The target is a DUF3606 domain-containing protein from Sphaerotilaceae, possibly a single domain of it: MTPDIPPPAPDETIDVHDDAALQRWAEHFGVTPSQIEEAVQAAGPQVRDVQSHLLDQGASAGAG

The starting design is an antibody Fv: VH: DVQLVESGGGLVQPGGSLRLSCTVSGISVSSGPMTWVRQAPGKGLEYIGYINTGGSTNYADSVKGRFTISKDTSKNTVYLQMNSLRAEDTAVYYCARLEFGDNALELWGQGTLVTVSS VL: DIQMTQSPSTLSASVGDRVTITCQSSQNITGPMILSWYQQKPGKAPKLLIYWASYLQSGVPSRFSGSGSGTEFTLTISSLQPDDFATYYCAGLDLFGFWTFGQGTKLEIK

Here is the predicted structure of the unmutated complex.
Amino acid sequence: MTPDIPPPAPDETIDVHDDAALQRWAEHFGVTPSQIEEAVQAAGPQVRDVQSHLLDQGASAGAG
Amino acid sequence: DVQLVESGGGLVQPGGSLRLSCTVSGISVSSGPMTWVRQAPGKGLEYIGYINTGGSTNYADSVKGRFTISKDTSKNTVYLQMNSLRAEDTAVYYCARLEFGDNALELWGQGTLVTVSS
Amino acid sequence: DIQMTQSPSTLSASVGDRVTITCQSSQNITGPMILSWYQQKPGKAPKLLIYWASYLQSGVPSRFSGSGSGTEFTLTISSLQPDDFATYYCAGLDLFGFWTFGQGTKLEIK
Repeated sequence: MTPDIPPPAPDETIDVHDDAALQRWAEHFGVTPSQIEEAVQAAGPQVRDVQSHLLDQGASAGAG
Repeated sequence: DVQLVESGGGLVQPGGSLRLSCTVSGISVSSGPMTWVRQAPGKGLEYIGYINTGGSTNYADSVKGRFTISKDTSKNTVYLQMNSLRAEDTAVYYCARLEFGDNALELWGQGTLVTVSS
Repeated sequence: DIQMTQSPSTLSASVGDRVTITCQSSQNITGPMILSWYQQKPGKAPKLLIYWASYLQSGVPSRFSGSGSGTEFTLTISSLQPDDFATYYCAGLDLFGFWTFGQGTKLEIK
């Protein structure tokens, strides 16, 4: 069905200056590209740190 | 050395209230999110609610409006206030902590039993 | 809402067997990055085994492994040991802080 895309590695990094990559990561996390950019600025570019930042913000966003 | 210890469980009548505590040592309750999970006797694990570093909360539909999570940073403690208790709330209640980076519940307390019975 | 469905609900096996437990999510939100596996023995708190679908938690024996992507994930024990008889849960976490646990798989000695 959906292709089996390998899971991202925790240490993989997001390049916010690559618009195509930024859009793919935004879609992957189900957020906007601006949210990815903010997360990278706040927590660094590693996927695990971006995810941790989004998780800690998401309870507020989900409630709102 | 991080430890989570739940307390405050006991026997309570339907419609009653009870407050559980999760006292944390070795790490600040403000440095990471805290989660409550329960397990009814002989049943699986059920998510209850979450409090993030900023104090925002979210709850499972089964408890929303009846349960409230809060924290007291001066006591390094997270609370679960349970109101309008029902028989189906009978469970062992665990507090657990998500570790950032791994994004999984790495640390668990030993649990405290709440029994809701007439 | 994400739903997590485990199979089988109960599995009987012998020491030395290879066992596989399957977890299926109703949605592919952040997929493997939020999928974890837990072991629980009677009267004890759950213990984290696997995070990020396939990464082994420190101190967990290497006979445990996880795999999967999209909506289907597996936990495998390559050679079952007496200490492995327990109940196993998969769990998913969404970006709104909701945890969803599978219903559990009880692994029993045959």

Binder residues carry H: for the heavy chain or L: for the light chain, numbered sequentially along each; target residues have no prefix. All structures and binding outcomes here are computed, and none has been measured.

The heavy chain sits on a helical stretch of the target. In CDR-H2, H:Asn52 and H:Thr53 hydrogen-bond to Asp56, while CDR-H3 meets Gln51 and Ser52. On the light chain, L:Leu95 lies against Phe29, Leu54 and Leu55, and L:Trp52 spans Pro8, Pro10, Val47, Arg48 and Gln51.

## Variant 1: CDR-H2 and CDR-L2

By the model's reckoning, H:Asn58→Tyr/L:Tyr55→Ser is a weaker binder than the starting design. H:Asn58 only grazes Ala59, whereas L:Tyr55 rests on Pro10. Serine cannot reproduce that ring-on-proline packing, a possible cause, but the variant has no reliable pose to check.

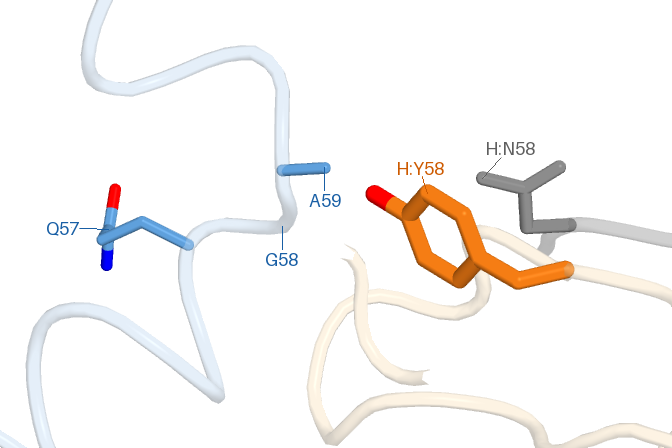
H:Asn58→Tyr near target Gln57, Gly58 and Ala59, with the old side chain gray, the new one orange and target residues blue. Each close-up shows one of several predicted models, with close polar atoms joined by dashes; only those that persist from model to model count as bonds in the text.

## Variant 2: CDR-H2 and CDR-H3

With H:Asn58→Ser/H:Gly101→Ala, much predicted affinity is lost. The backbone of H:Gly101 hydrogen-bonds to Ser52, and even a methyl group might crowd so close an approach. The variant cannot be placed confidently, so this remains an inference.

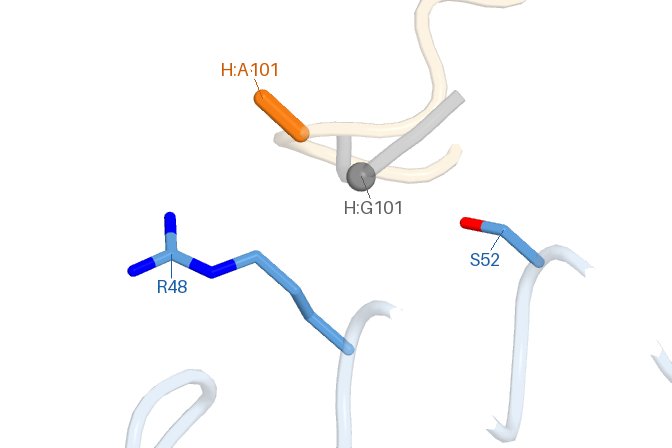
H:Gly101→Ala beside target Arg48 and Ser52.

## Variant 3: CDR-H3 and CDR-L3

For H:Gly101→Arg/L:Leu93→Glu, the computed verdict is strongly detrimental. No dependable pose emerges. Arginine adds bulk at the Ser52 contact, and glutamate puts a charge where leucine packs on Leu55; either could be costly.

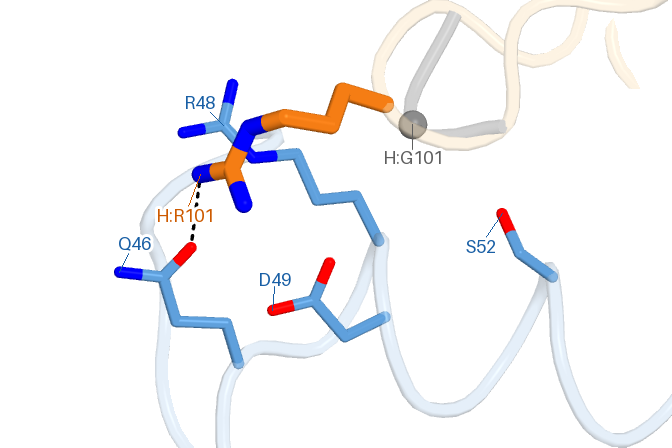
H:Gly101→Arg with target Gln46, Arg48, Asp49 and Ser52.

## Variant 4: CDR-H2 and CDR-L3

H:Thr53→His/L:Leu95→Ile diminishes predicted binding and leaves the pose uncertain. Threonine bonds to Asp56 through both backbone and side chain, a geometry histidine may not match. Isoleucine branches closer to the backbone than leucine and may fit Phe29, Leu54 and Leu55 less well.

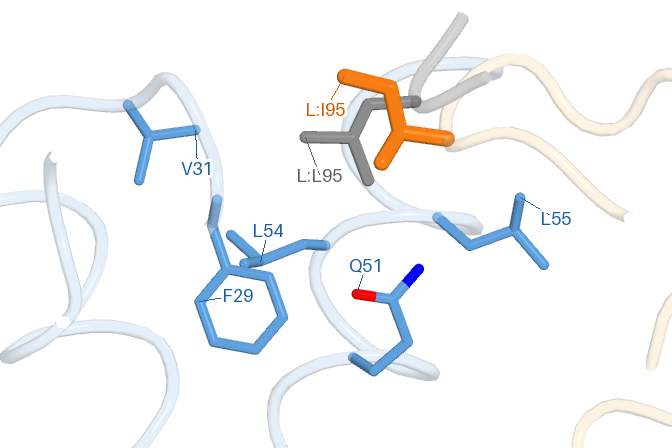
L:Leu95→Ile among target Phe29, Val31, Gln51, Leu54 and Leu55.

## Variant 5: CDR-H3 and CDR-L1

The model rates H:Gly101→Pro/L:Met33→Ile a weaker binder than the running best, still the starting design. L:Met33 has no steady target contact, so suspicion falls on proline constraining the backbone that bonds to Ser52. No trustworthy pose confirms this.

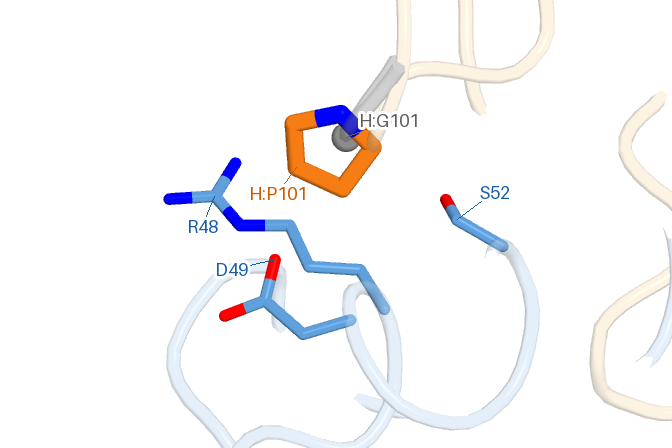
H:Gly101→Pro near target Arg48, Asp49 and Ser52.

## Variant 6: CDR-H3 and CDR-L3

As a result of H:Asn103→Leu/L:Leu95→Met, predicted affinity is gained, and both replacements carry forward. H:Leu103 packs against Gln51 and Ser52, where asparagine made hydrogen bonds. L:Met95 keeps only Leu54 of its former partners. Nonpolar cover at H:103 may be worth more than those bonds, though the contacts do not clearly explain the gain.

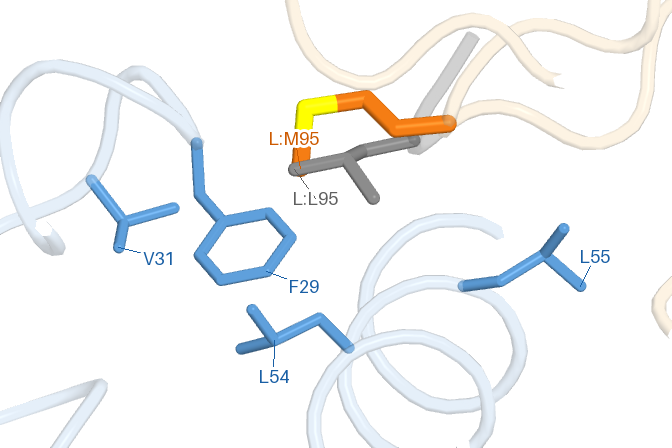
L:Leu95→Met with target Phe29, Val31, Leu54 and Leu55.

## Variant 7: CDR-H2 and CDR-L1

H:Asn58→Gly/L:Gly31→Tyr is computed to be roughly inconsequential, and is not kept. Where glycine brushes His28, tyrosine packs on Trp25, His28 and Phe29, while H:58 remains peripheral. However, L:Pro32 loses Phe29 and L:Leu93 loses Leu55, which may offset the new aromatic packing.

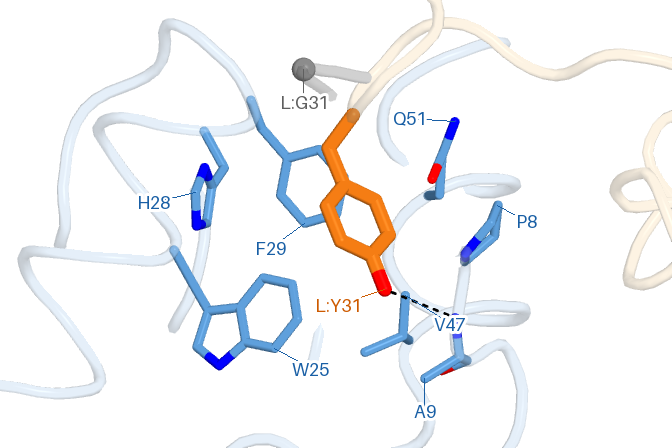
L:Gly31→Tyr with target residues including Trp25, His28 and Phe29.

## Variant 8: CDR-L1 and CDR-L3

L:Ile34→Val/L:Met95→Leu enhances predicted binding and becomes the running best. The restored leucine regains Phe29 and Leu55, keeps Leu54 and adds Ala59, while the smaller valine draws back from Gln51. Better filling of the hydrophobic patch is a plausible reason, although valine may contribute too.

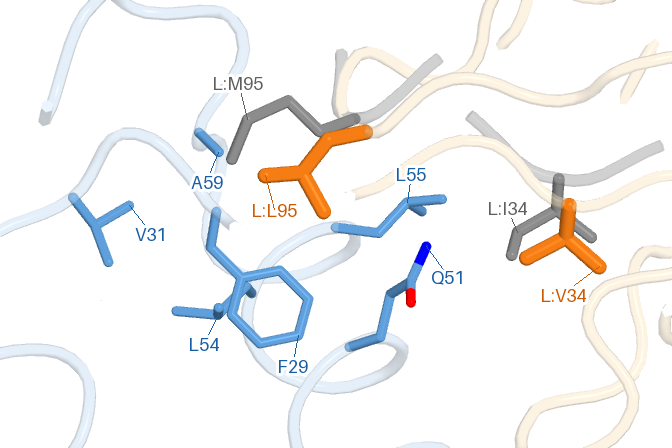
L:Met95→Leu and L:Ile34→Val with target residues including Phe29, Gln51, Leu54 and Leu55.

## Variant 9: CDR-H2 and CDR-H3

By the model's reckoning, H:Asn52→Gly/H:Gly101→Ala binds far more weakly than the running best, with no settled pose. Glycine removes the side chain that bonds to the Asp56 backbone. Alanine may also disturb the backbone bonds of H:101, which now reach both Arg48 and Ser52.

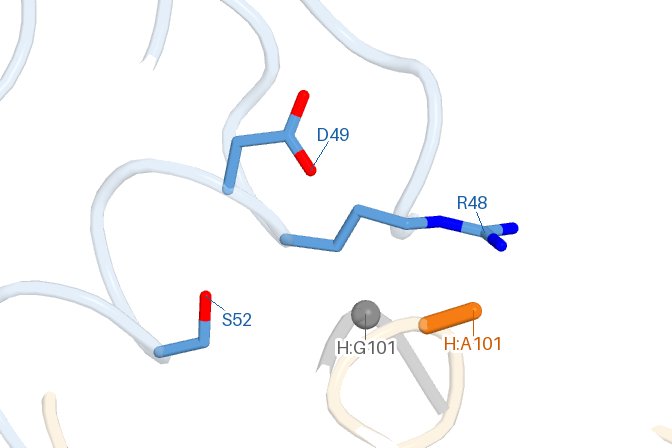
H:Gly101→Ala beside target Arg48, Asp49 and Ser52.

## Variant 10: CDR-L1 and CDR-L2

With L:Gly31→His/L:Trp52→Ile, predicted affinity falls sharply. Beforehand, the L:Gly31 backbone bonds to His28 and the tryptophan covers Pro10 and Arg48. Isoleucine lacks that broad flat face, but without a credible pose histidine cannot be cleared.

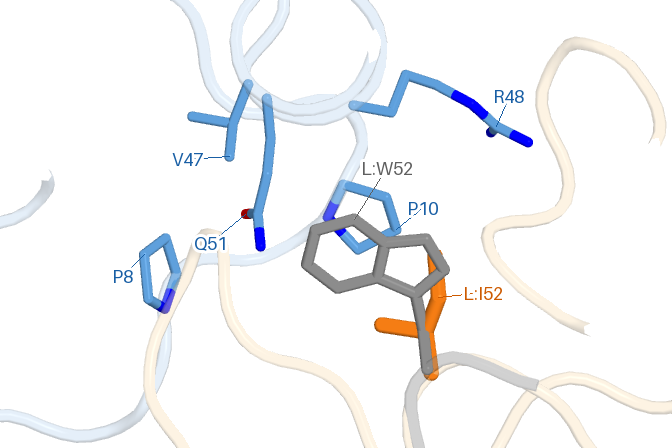
L:Trp52→Ile, laid onto the earlier design's pose, with target Pro8, Pro10, Val47, Arg48 and Gln51.

## Variant 11: CDR-L1

For L:Gly31→Tyr/L:Met33→Leu, the computed verdict is beneficial, and both replacements are kept. Glycine's backbone bond to His28 gives way to tyrosine packing on Pro8, Trp25, His28, Phe29 and Val47, with hydrogen bonds to Glu12 and the Ala9 backbone. L:33 moves from grazing Gln51 to grazing Pro8. The pose shifts, bringing L:Asn28 onto Ile5 and L:Trp52 onto Pro8 and Ala9.

Tyrosine suits this site, offering a ring for the nonpolar surface and a hydroxyl for polar partners. Yet it brings no net gain in variant 7, so its value probably depends on the accompanying residues.

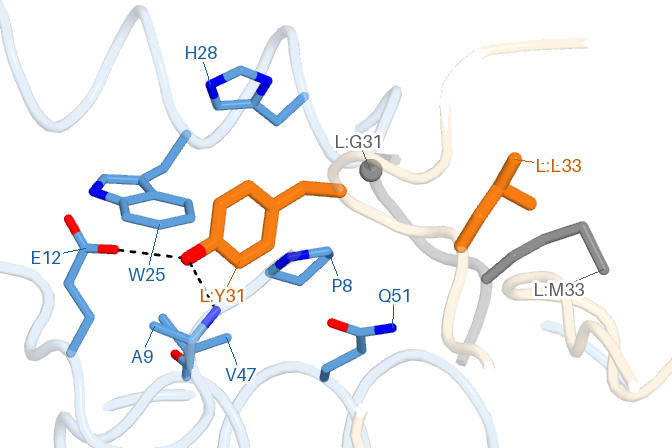
L:Gly31→Tyr and L:Met33→Leu with target residues including Pro8, Ala9, Glu12, Trp25 and His28.

## Variant 12: CDR-H3 and CDR-L3

H:Phe100→Tyr/L:Leu93→Ile greatly diminishes predicted binding. Tyrosine keeps the packing on Ser52 and Asp56 and adds a hydrogen bond to Asp56, but isoleucine scarcely reaches Leu55. Light-chain contacts with Ile5, Pro7 and Val47 also disappear, and the extra bond apparently cannot compensate.

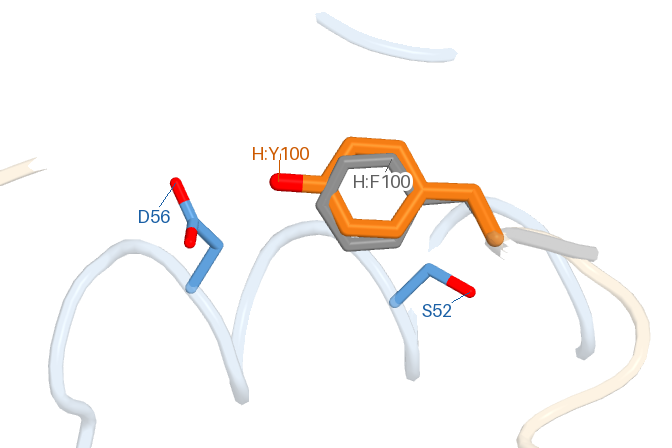
H:Phe100→Tyr against target Ser52 and Asp56.

## Variant 13: CDR-H2 and CDR-L1

The model makes H:Ser56→Met/L:Tyr31→Arg a much weaker binder than the running best. Methionine packs on Ser60 as serine does, but arginine retains only His28 from the tyrosine's network. The pose shifts and bonds to Arg48 and Gln51 are lost, suggesting that a flexible, charged side chain cannot stand in for the ring.

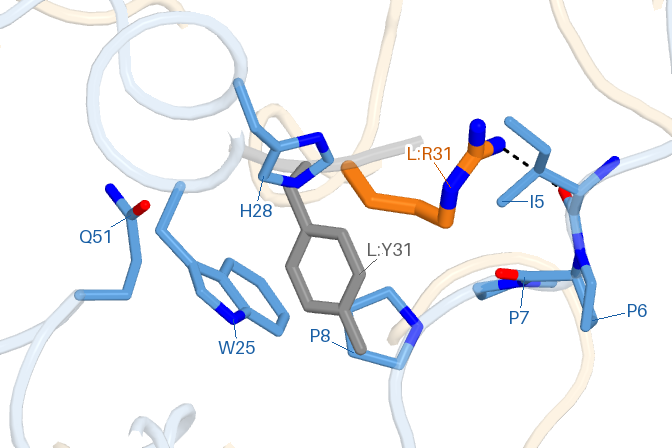
L:Tyr31→Arg with target residues including Pro8, Trp25 and His28.

## Variant 14: CDR-L1

As a result of L:Ile29→Phe/L:Val34→Ile, a great deal of predicted affinity is lost. Isoleucine at L:29 lightly touches Pro6, Pro7 and Pro8, whereas phenylalanine makes no steady contact. L:Ile34 regains Gln51, but L:Asn28 loses Ile5 and L:Tyr31 loses Pro8. The added bulk may unseat CDR-L1.

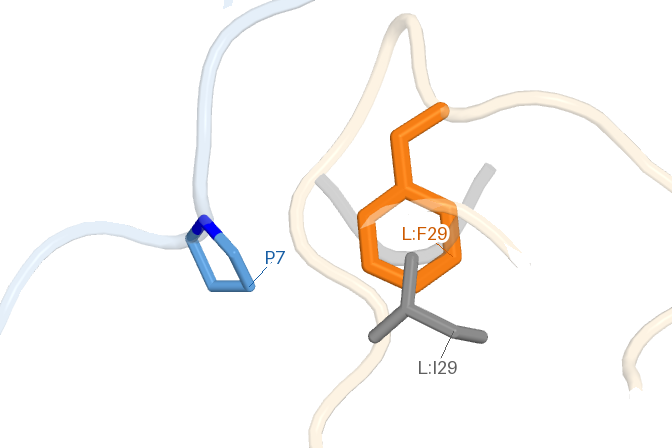
L:Ile29→Phe near target Pro7, with the old binder laid onto the new pose.

## Variant 15: CDR-H2 and CDR-H3

H:Asn52→Phe/H:Gly101→Thr is computed to be strongly detrimental, and its placement is unresolved. Phenylalanine cannot supply asparagine's bond to the Asp56 backbone, and threonine may crowd the approach to Arg48 and Ser52.

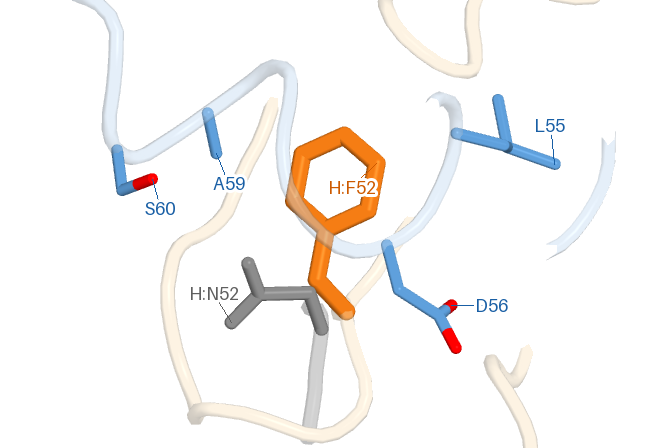
H:Asn52→Phe with target Leu55, Asp56, Ala59 and Ser60.

## Variant 16: CDR-H2 and CDR-L3

With H:Asn52→His/L:Phe96→Arg, modelled binding is greatly diminished. Histidine loses the Asp56 bond and only skims the helix. Phenylalanine's light contacts with Gly58, Ala59 and Gly64 give way to a glancing one between arginine and Leu55, and L:Leu93 loses its packing there. Both replacements may loosen this end of the interface.

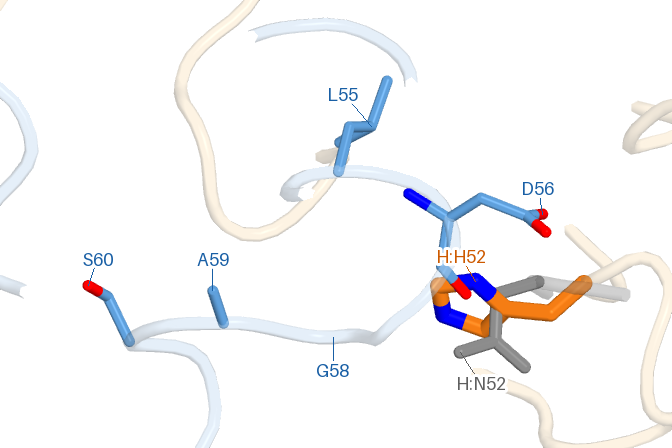
H:Asn52→His near target Leu55, Asp56, Gly58, Ala59 and Ser60.

## Variant 17: CDR-H2 and CDR-H3

By the model's reckoning, H:Asn52→Met/H:Leu103→Ile is far weaker than the running best. Methionine lacks the amide that bonds to Asp56, and isoleucine may not reproduce leucine's packing on Gln51 and Ser52. No pose is firm enough to test either idea.

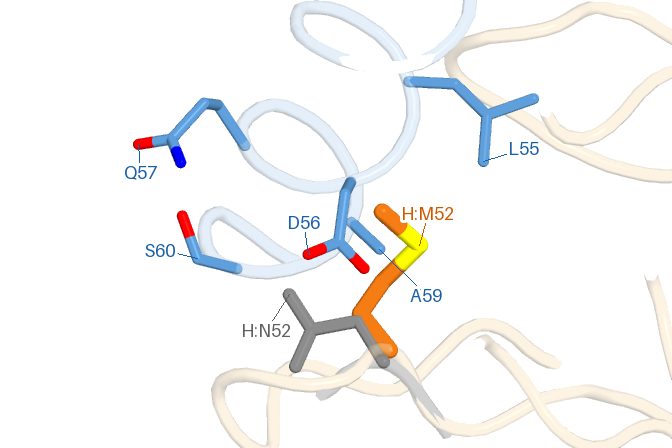
H:Asn52→Met, laid onto the earlier design's pose, with target residues including Leu55, Asp56 and Ser60.

## Variant 18: CDR-H2 and CDR-L1

H:Asn52→His/L:Pro32→Gly costs much predicted affinity. Here histidine keeps the bond to the Asp56 backbone, so that bond alone is not enough. Glycine retains the backbone bond to Gln51 but gives up Phe29, and contacts with Ile5, Ala9 and Arg48 are lost elsewhere. Proline's rigidity may help hold CDR-L1 in shape.

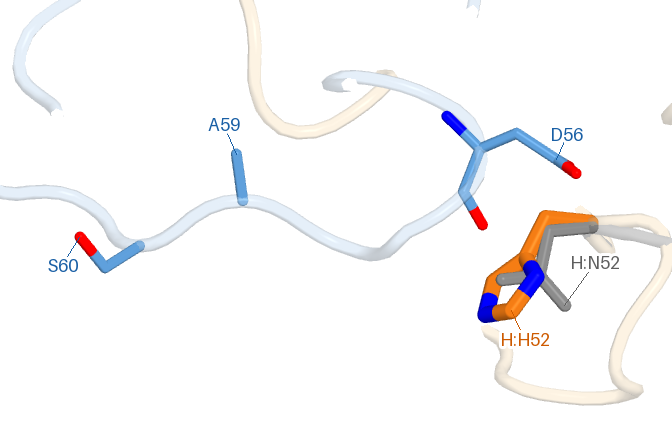
H:Asn52→His beside target Asp56, Ala59 and Ser60.

## The resulting design

The best design overall is variant 11: VH: DVQLVESGGGLVQPGGSLRLSCTVSGISVSSGPMTWVRQAPGKGLEYIGYINTGGSTNYADSVKGRFTISKDTSKNTVYLQMNSLRAEDTAVYYCARLEFGDLALELWGQGTLVTVSS VL: DIQMTQSPSTLSASVGDRVTITCQSSQNITYPLVLSWYQQKPGKAPKLLIYWASYLQSGVPSRFSGSGSGTEFTLTISSLQPDDFATYYCAGLDLFGFWTFGQGTKLEIK

It differs from the start by H:Asn103→Leu/L:Gly31→Tyr/L:Met33→Leu/L:Ile34→Val. It is predicted to bind far better, with moderate confidence in the modelled interface.

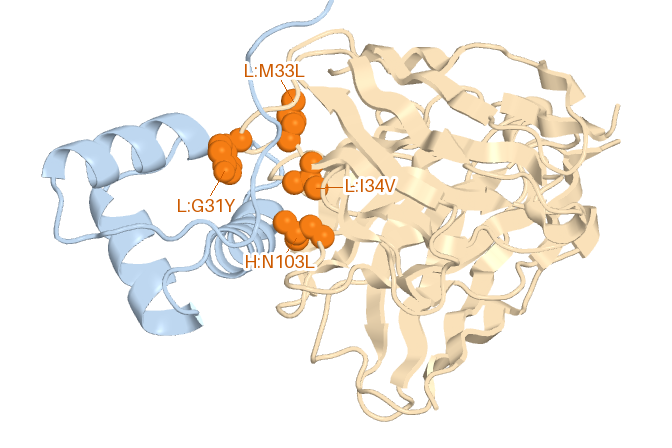
The whole final complex, target pale blue and binder pale orange, with side chains that differ from the start as orange spheres.

## What this target wants

Because every variant pairs two replacements, single-position preferences are inferences. On the light chain, the predictions favor tyrosine at L:31, alongside L:Leu33 and L:Val34, to pack around Trp25, His28 and Phe29 and bond to Ala9 and Glu12. They favor proline at L:32, tryptophan at L:52 across Pro8, Pro10, Val47 and Arg48, and leucines at L:93 and L:95 on the hydrophobic patch around Leu55. Contacts with the target's N-terminal loop, including the backbone bond between framework L:Gly70 and Ile5, appear worth protecting.

On the heavy chain, they favor compact polar H:Asn52 and H:Thr53 at Asp56, H:Phe100 over Ser52 and Asp56, and H:Leu103 against Gln51 and Ser52. Glycine at H:101 allows close backbone bonding, beside the salt bridge from H:Asp102 to Arg48.

The predictions argue against replacing H:Gly101 or H:Asn52, since every variant doing so fares worse. They also discourage charges at L:31, L:93 or L:96, extra bulk at L:29, and treating isoleucine as interchangeable with an interface leucine.